The target was a YwqJ-like deaminase from Actinomycetes.

Target sequence: MITREEAQRFAEQWVARGAPPGAALRAAVHEFDLGYVVWPQDPPGAPPLLGAGRGVIDKETGELSVFPSVPVDVVVEQYRQRRAQNPPPPRTFDPAAELRRDLRRKAAPATVAHLTVGGRLLRVRSKKGDGELNHHPLVREFLEALPVEYRERGYDRCAEAVALSDALHEEDARRRAAGLPPITLEEARTGFFRGANVVTYRVREPGDPVGGQDGPPCLSCLLLLRHFGFELSLPQEG

Starting minibinder sequence: MSFREKVRRLLASPDFYITAGRGNPEALARMPRSNKDAPVDEALLELERELQEEFDRILEEFERERAR

Predicted complex (target, then binder):
């Protein structure tokens, strides 16, 4: 069975996956007979985290399930009802290993991008839903021309696209104020984005109750980034 | 291995970075590191090279088609 100490350790991992780099979120853990309810602990003196969900770690199976941000006692009751209607298979031999695998497998995609350009940092998330995007023309035109075989689901809503678009909108605003024409693609590739970097988080939210995810970060966004002169690099000495 | 499978394999590896100015030592030195300093094997480096070449080919075709 998963111990409370193990649950705390895994809850810290789960909470950290939903946070930007440098955010030191701790995990709260509440034990009950079937497992542990886990959620991001509010930093001392900080406002409550908006939209934070609840996780449930099953003691016997190591399964991680996600619930809405409702009171803990409501989560416990909902989990008991779910477990009674869907009894687990025979006892899992190594539930800690299953939980590690489950954390990797069930992460829901939430794309977060930190774009550093011109000594400035932009922090953006994907724009889920069907609201207006208002992408910068250089971004919009590329995405509209992208052949269907390279379009991932939600390809125009990923955090990378939003970051590039917002950065280009800001540069165009600066240019207008200075009486300059809008930025061209070549100026963006060779000048404006020169020395820029994007830190992309591939962490998916665990156990999104509305469905699974289609896999790794957006291929469409990789092509968009390459279009603006970015390259994918691995950490290595050479 | 298909183009999509190559992308998935590379992104499943240890941490990676996206930067403009590949080959610029100053930009690479400023990149944040992952929590691990594990070396990347030669097969993943070759896969990275192959993917960048395939990205370039795809984008060159897009640019030619848009210029017509």
């Amino acid at each position: 069975m998963i111990t409370r100490e193990e649950a705390q350790r895994f809850a810290e991992q789960w909470v950290a996956r939903g946070a930007p780099p440098g955010a030191a979120l701790r995990a709260a853990v509440h034990e009950f007979d079937l497992g542990y309810v886990v959620w991001p602990q509010d930093p001392p003196g900080a406002p409550p985290l908006l939209g934070a969900g609840r996780g449930v770690i099953d003691k016997e199976t190591g399964e991680l399930s996600v619930f809405p941000s409702v009171p803990v006692d409501v989560v416990v009751e909902q989990y008991r009802q779910r477990r009674a209607q869907n009894p687990p298979p025979p006892r899992t031999f190594d539930p800690a290993a299953e939980l590690r695998r489950d954390l990797r497998r069930k992460a829901a995609p939430a794309t977060v991008a930190h774009l550093t350009v011109g000594g400035r940092l932009l922090r953006v998330r994907s724009k889920k839903g069907d609201g207006e995007l208002n992408h910068h023309p250089l971004v919009r035109e590329f995405l509209e021309a992208l052949p269907v075989e390279y379009r991932e689901r939600g390809y125009d809503r990923c955090a990378e696209a939003v970051a590039l678009s917002d950065a280009l909108h800001e540069e165009d605003a600066r240019r207008r104020a200075a009486g300059l024409p809008p930025i061209t693609l070549e100026e963006a590739r060779t000048g404006f984005f020169r020395g820029a970097n994007v830190v992309t988080y591939r962490v998916r939210e665990p156990g999104d109750p509305v469905g699974g995810q289609d896999g790794p970060p957006c291929l469409s966004c990789l092509l968009l980034l390459r279009h603006f002169g970015f390259e994918l690099s691995l950490p290595q000495e050479g | 291995m298909s183009f999509r499978e190559k992308v998935r394999r590379l992104l499943a590896s240890p941490d990676f970075y996206i930067t403009a100015g590949r080959g610029n030592p100053e930009a690479l030195a400023r990149m944040p590191r992952s929590n691990k300093d594990a070396p990347v094997d030669e097969a993943l480096l070759e896969l990275e090279r192959e993917l960048q070449e395939e990205f370039d080919r795809i984008l060159e075709e897009f640019e030619r088609e848009r210029a017509r």

No binding was measured; every structure and outcome here is a computed prediction.

## Step 1: L10->R/L11->K/I18->H

The predicted binding call for L10->R/L11->K/I18->H was a loss against the starting design, which remained the template. The edits put positive charges in place of two leucines in the binder's first helix and made a strand position more polar. Neither design could be placed reliably on the target, so no contacts explained the loss.

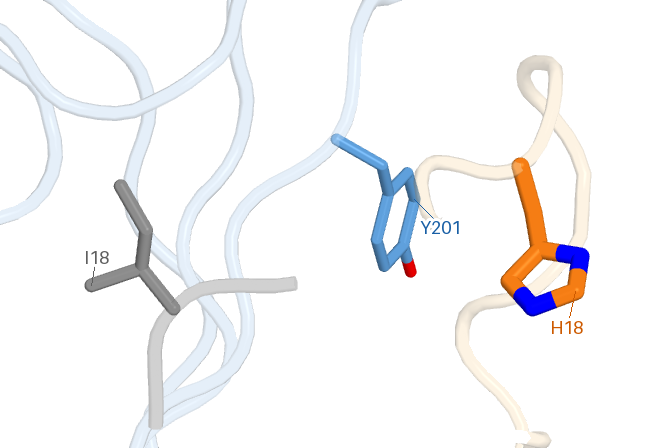
Binder edit I18->H near target Y201, with the old binder laid onto the new pose, the old side chain gray, the new one orange and target residues blue. These views use one predicted model apiece and draw its polar contacts as dashes; some don't hold up in repeat predictions, and the text doesn't count them.

## Step 2: A20->G/F62->M

On a quick pass, A20->G/F62->M seemed to help predicted binding, and it became the template. A credible pose appeared. G20, in the binder's strand, formed backbone hydrogen bonds with target G195 and A196, while M62, in its third helix, lay against target F142, A145, L146 and P147. Glycine may have let the backbones approach, and flexible methionine may have fitted that nonpolar patch, but neither edit was tested alone.

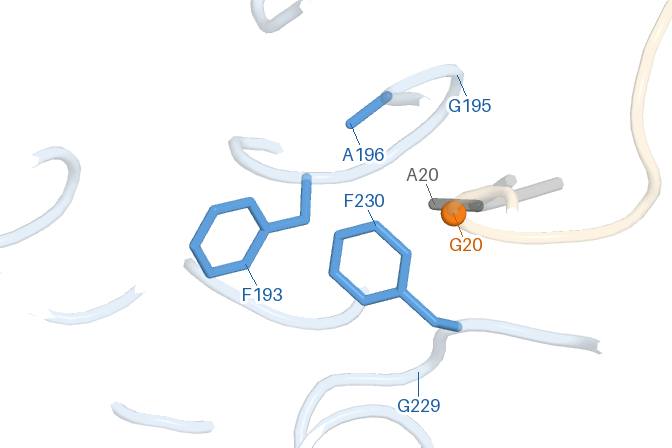
Binder edit A20->G with target F193, G195, A196, G229 and F230.

## Step 3: F3->A/L44->Y

The F3->A/L44->Y variant was expected to bind far more weakly than the template and was dropped. In the template, F3 of the first helix rested on target Y150 and L219, and L44 of the third grazed target L234. The variant had no dependable pose. Alanine may have removed too much hydrophobic surface, or tyrosine may have crowded the interface.

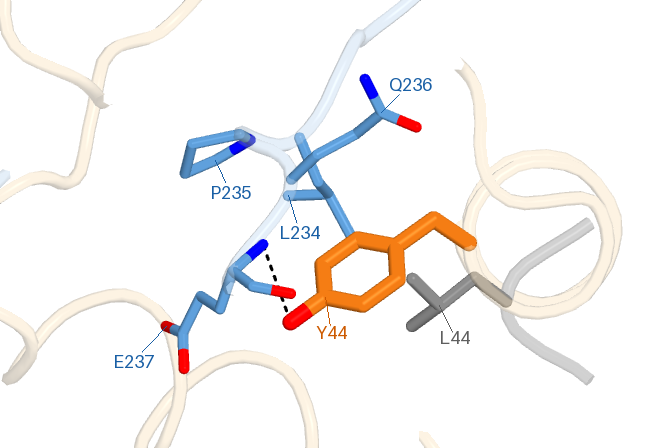
Binder edit L44->Y with target L234, P235, Q236 and E237.

## Step 4: M31->N/M62->L

Had M31->N/M62->L gone ahead, the template would have been the better predicted binder, so it stayed. Binder loop residue 31 kept target N197 but lost V199. Binder L62 held target F142 and P147 but lost A145 and L146, perhaps because branched leucine lacks methionine's reach. New contacts from binder R33 to target V199 and D214 evidently did not compensate.

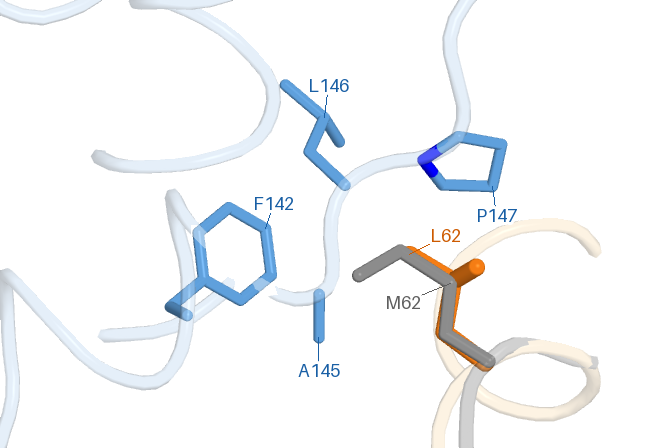
Binder edit M62->L with target F142, A145, L146 and P147.

## Step 5: V40->M/F55->S/D56->T

By the model's reckoning, V40->M/F55->S/D56->T was a weaker binder than the template, and it was set aside. In the binder's third helix, F55 had covered target L222, L223 and R226, and D56 had formed a salt bridge with that arginine. Binder loop residue V40 had only brushed target P235. The variant could not be placed with confidence, plausibly because small, neutral, polar residues supplied neither the hydrophobic cover nor the charge.

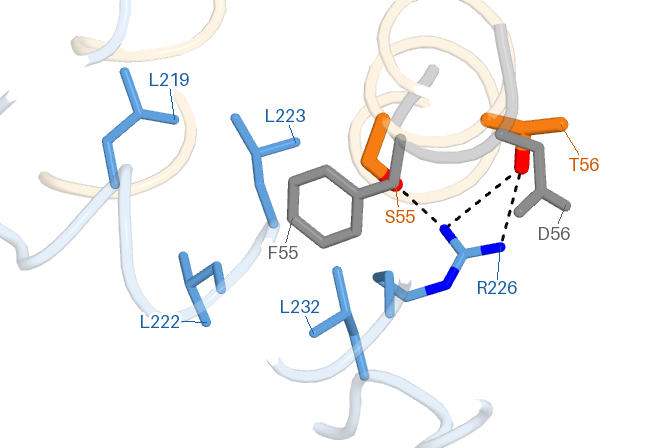
Binder edits F55->S/D56->T with target L219, L222, L223, R226 and L232.

## Step 6: F3->S/R33->Y/M62->Q

The predicted interface for F3->S/R33->Y/M62->Q was likely far worse than that of the template, which was kept. Three binder contacts were disturbed together: F3 with target Y150 and L219, loop residue R33 with target P235, and M62 with the patch around target F142. No reliable pose remained. Serine and glutamine probably suited those nonpolar surfaces poorly, though the blame could not be divided.

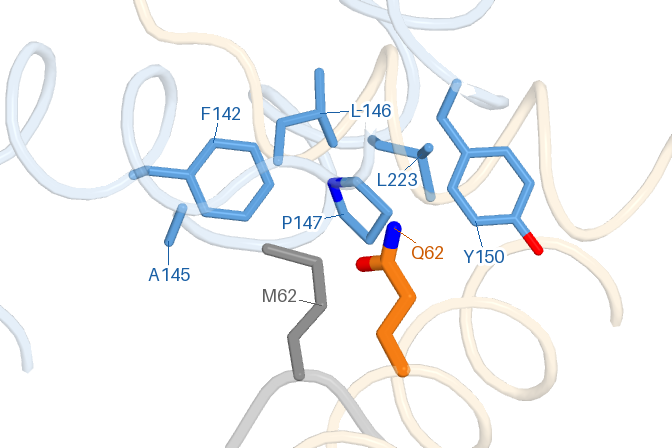
Binder edit M62->Q, with the variant laid onto the earlier design's pose, beside target F142, A145, L146, P147, Y150 and L223.

## Step 7: F16->Y/L51->V

The computed binding call for F16->Y/L51->V was a gain, and both edits were carried forward. Binder loop residue 16 kept target L232 but gave up P216 and P217, while binder L11 picked up target L232. Position 51, in the binder's third helix, had no lasting target contact before or after. These changes did not readily explain the gain.

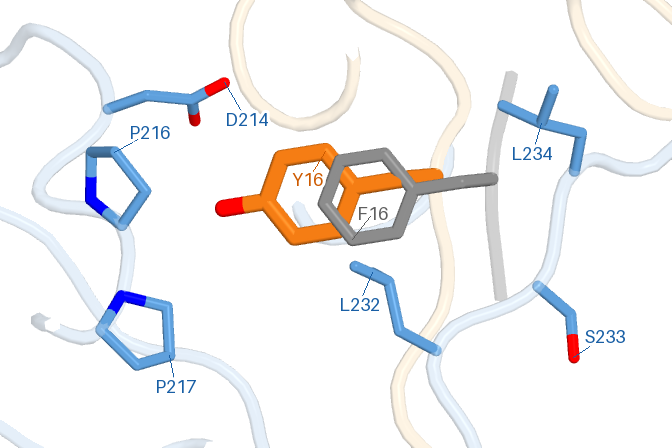
Binder edit F16->Y, with the old binder laid onto the new pose, beside target D214, P216, P217, L232, S233 and L234.

## Step 8: T19->G/E48->Q

At first look, T19->G/E48->Q seemed binding-neutral in the prediction, and the template stood. Binder strand residue 19 kept its backbone hydrogen bond with target E231, an interaction that needs no side chain. In the third helix, Q48 stayed against target S233 and added a hydrogen bond to the backbone of target L234, but binder Y17 lost target P235. The changes may have cancelled.

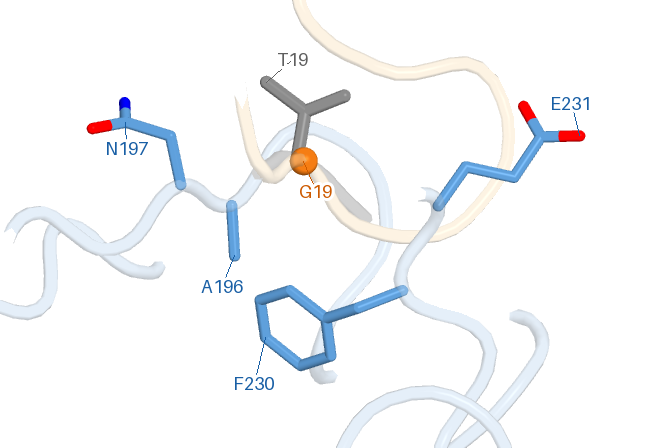
Binder edit T19->G with target A196, N197, F230 and E231.

## Step 9: V7->Y/N35->Q

For V7->Y/N35->Q, expected binding was weaker than the template's, and neither edit was kept. In the binder's first helix, V7 had skimmed target L219 and L222, and Y7 pressed on both. Binder loop residue 35 stayed clear of the target. Binder Y17 and Q52 gained target L234 and R226 respectively, but binder R4 lost target L219. The large ring may have displaced that neighbor; added contact alone did not make a better design.

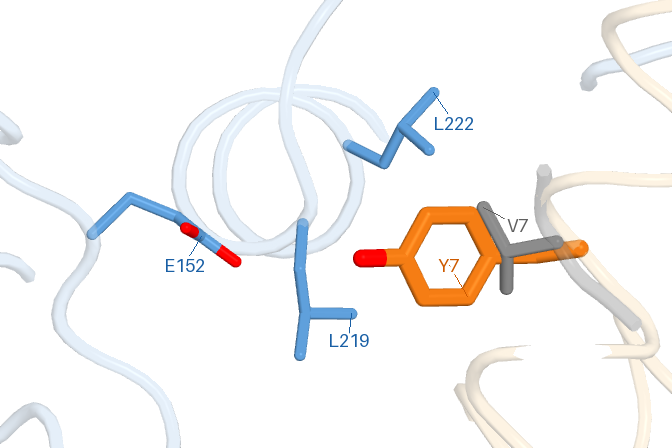
Binder edit V7->Y with target E152, L219 and L222.

## Step 10: R4->T/L11->M/S34->E

Set against R4->T/L11->M/S34->E, the template was by far the better predicted binder and was retained. Binder R4 had tied the first helix to the target through a salt bridge with E152, a hydrogen bond to the E149 backbone and contact with L219. Short, uncharged threonine kept only a trace of the last. Binder M11 kept target P216 but traded L232 for P217 and L222, binder loop residue 34 remained unengaged, and the pose moved. Losing the arginine was a plausible cause, though not an isolated one.

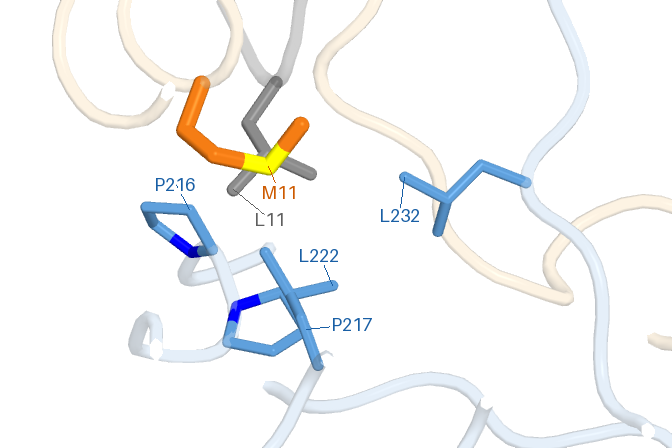
Binder edit L11->M with target P216, P217, L222 and L232.

## Step 11: Y17->K/P39->L/R66->V

The model rated Y17->K/P39->L/R66->V a much weaker binder than the template, and it was discarded. Binder strand residue 17 kept its backbone bond with target S233 but lost P235. Binder loop residue 39 had no stable contact either way, and V66, in the third helix, only just reached target A145. The pose changed, and binder L45 came off target L234. The modest local changes did not account for so large a loss.

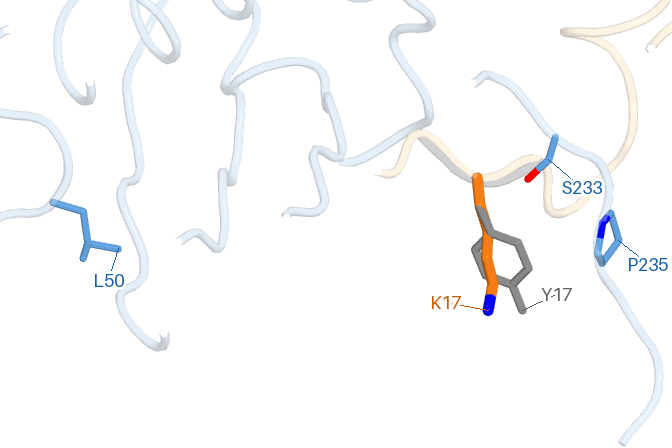
Binder edit Y17->K with target L50, S233 and P235.

## Step 12: Y17->M/P39->N/M62->Y

The modelled interface for Y17->M/P39->N/M62->Y was likely worse than the template's, so nothing was carried forward. Binder residue 17 again kept target S233 and lost P235, and binder residue 39 stayed out of contact. Binder Y62 met target F142 and A145 but missed L146 and P147, suggesting that a rigid ring followed this surface less well than methionine.

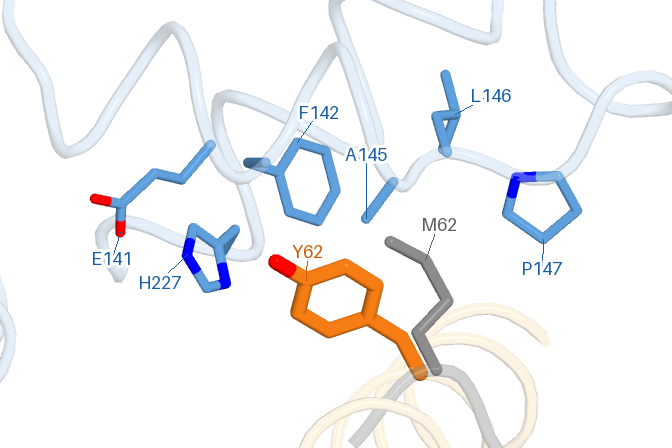
Binder edit M62->Y with target E141, F142, A145, L146, P147 and H227.

## Step 13: Y17->R/P25->A/E48->Q

For Y17->R/P25->A/E48->Q, the predicted binding call was a gain, making it the template. Binder R17 kept the backbone bond with target S233 and lost P235, so that ring contact was dispensable here. A25, in the binder's second helix, reached target E231 as proline had not, and binder Q48 again bonded to the backbone of target L234.

Binder N24 also gained target G195, and target Q236 acquired a backbone bond with binder A29 and contact with binder L45. Removing proline may have let the second helix settle closer, although no variant isolated that edit.

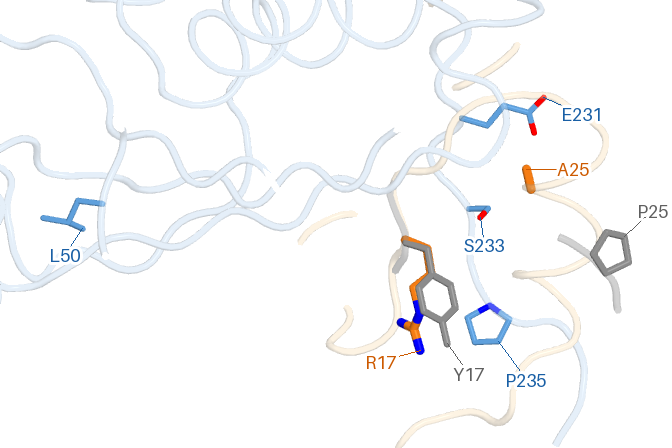
Binder edits Y17->R/P25->A with target L50, E231, S233 and P235.

## Step 14: L10->V/N24->A

A quick reading of L10->V/N24->A suggested that it helped predicted binding, and both edits joined the template. V10, in the binder's first helix, touched target L234 as well as the L232 that leucine had reached. In the second helix, A24 retained only slight contact with target G195. Binder Q48 moved its hydrogen bond from the backbone of target L234 to that of L232, and now leaned on L234. The smaller valine may have allowed a closer fit around these target leucines.

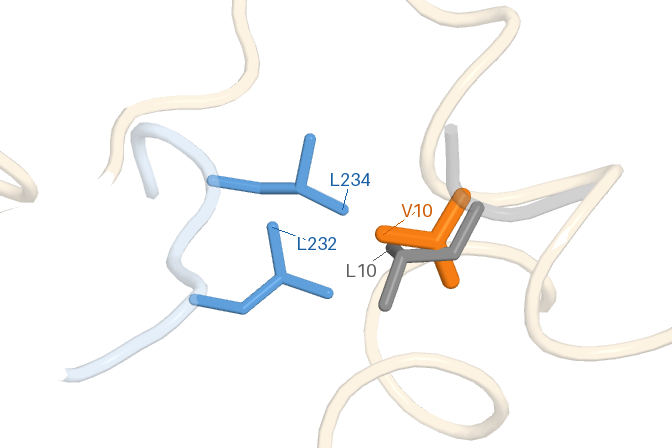
Binder edit L10->V with target L232 and L234.

## Step 15: F3->L/F55->M

Binding of F3->L/F55->M was expected to be about on par with the template's, and the template stayed. Binder L3 still met target L219, and binder M55 still covered target L222, L223 and R226. Binder V7 and L11 gained target L222 and P217 respectively, while binder Q48 lost target S233. Both edited sites appeared to accept a sizeable hydrophobic side chain without a ring.

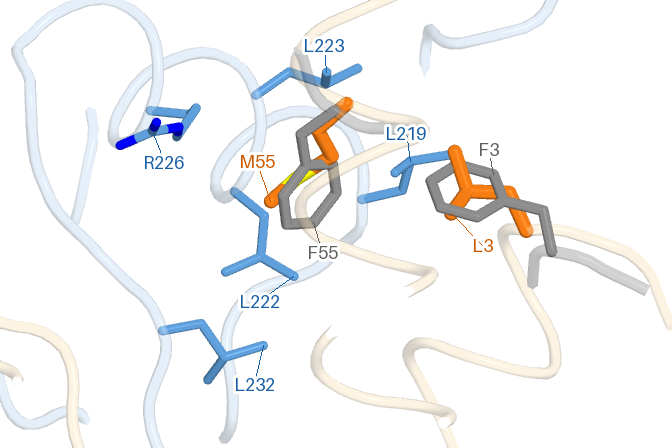
Binder edits F3->L/F55->M with target L219, L222, L223, R226 and L232.

## Step 16: F3->L/L28->A/I58->V

With F3->L/L28->A/I58->V in place, the template was outperformed as a predicted binder, and the variant replaced it. Binder L3 kept target L219, and V58, in the third helix, kept target Y150 and L223. A28, in the second helix, lightly touched target S233 as well as P235. Elsewhere, binder V7, L11 and F55 gained target L222, P217 and L219 respectively, while binder Q52 lost target L232.

Trimming three side chains may have seated the helices more snugly. Since F3->L had brought no net gain alongside F55->M, the other two edits or the combination probably mattered.

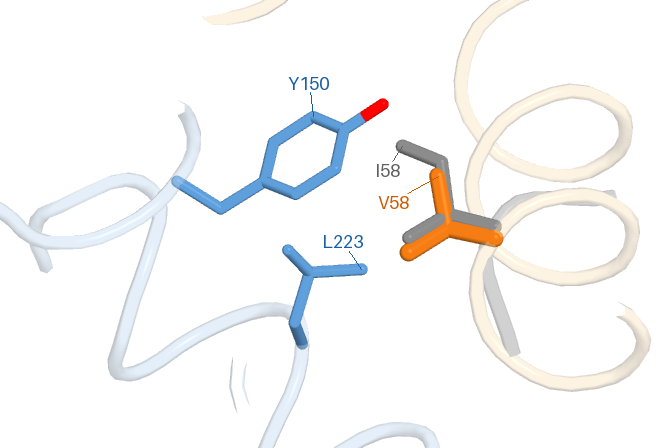
Binder edit I58->V with target Y150 and L223.

## Step 17: D15->N/R30->K

As the model reckoned it, D15->N/R30->K bound more weakly than the template, and it was not adopted. Binder loop residue 15 stayed on target P235. In the second helix, K30 lost the contact arginine had made with target E237. Binder A29 also stopped packing against target Q236, and binder R33 lost its bond to the target E237 backbone. Lysine preserved the charge, so arginine's reach and broad head group may have helped hold this target loop.

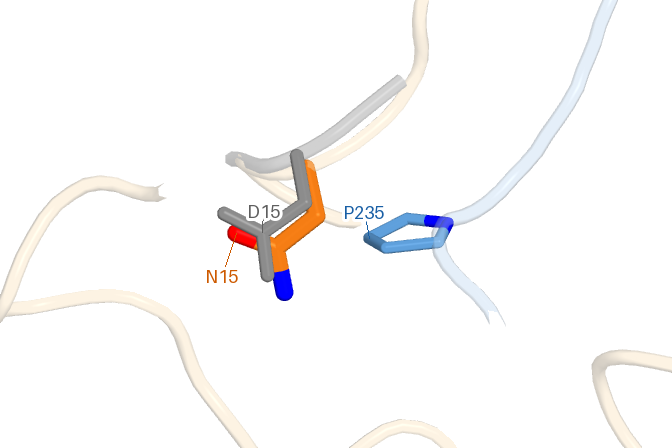
Binder edit D15->N with target P235.

## Step 18: D15->Y/V58->I

The computed interface for D15->Y/V58->I was likely worse than that of the template, which was kept. Binder residue 15 still met target P235, and binder residue 58 still met target Y150 and L223. Binder A38 and V40 gained contacts along target P235 to E237, but binder A25 lost target E231, and binder A29 lost both its backbone bond and its packing with target Q236. The exchange seemed unfavorable, though either edit could have caused it.

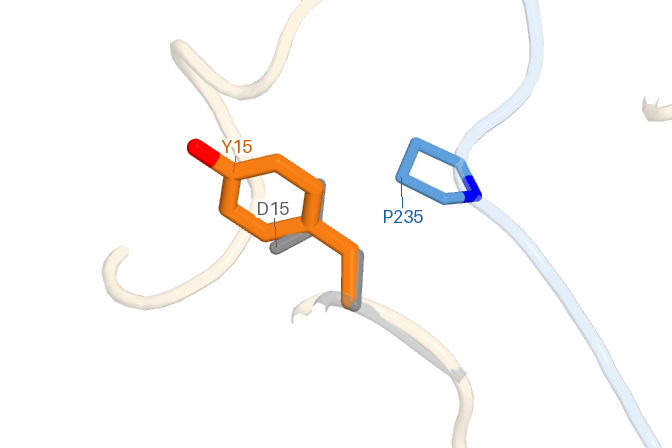
Binder edit D15->Y with target P235.

## The resulting design

The best design came from step 16, with a confidently modelled interface and far better predicted binding than the start. It carried F3->L/L10->V/F16->Y/Y17->R/A20->G/N24->A/P25->A/L28->A/E48->Q/L51->V/I58->V/F62->M.

Final sequence: MSLREKVRRVLASPDYRITGGRGAAEAAARMPRSNKDAPVDEALLELQREVQEEFDRVLEEMERERAR

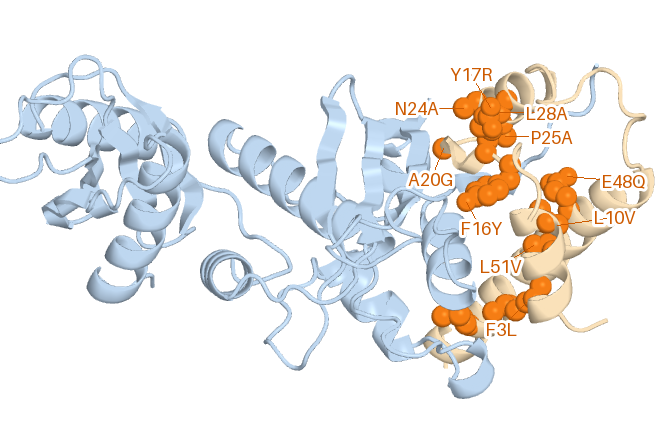
The whole final complex, with the target pale blue, the binder pale orange and side chains that differ from the start as orange spheres.

## What this target wants from a binder

The predictions favored backbone pairing through binder residues 17 to 21, which bonded to target G195, A196 and V198 on one side and G229, E231 and S233 on the other. Glycine at binder position 20 arrived with the first credible pose, as did methionine at 62. That methionine covered target F142, A145, L146 and P147 more fully than leucine or tyrosine.

They also favored moderately sized hydrophobic side chains. Binder L3, V7, F55 and V58 covered target Y150, L219, L222 and L223, with methionine tolerated at 55. Binder V10, L11, Y16, I18, L44 and L45 covered the surface around target P216, P217, L232 and L234.

The favored polar contacts were salt bridges from binder R4 to target E152 and from binder D56 to target R226, with hydrogen bonds from binder Y16 to target D214 and from binder Q48 to the target L232 backbone. Binder A25, A29, R30 and R33 held the target stretch from E231 to E237.

Because edits always came in groups, the cautions remain inferences. The predictions disfavored variants with small or polar residues at binder positions 3 and 55, a polar residue at 62, a bulky ring at 7, no charge at 4 or 56, or lysine at 30. They also disfavored new packing that came at the cost of an established backbone hydrogen bond.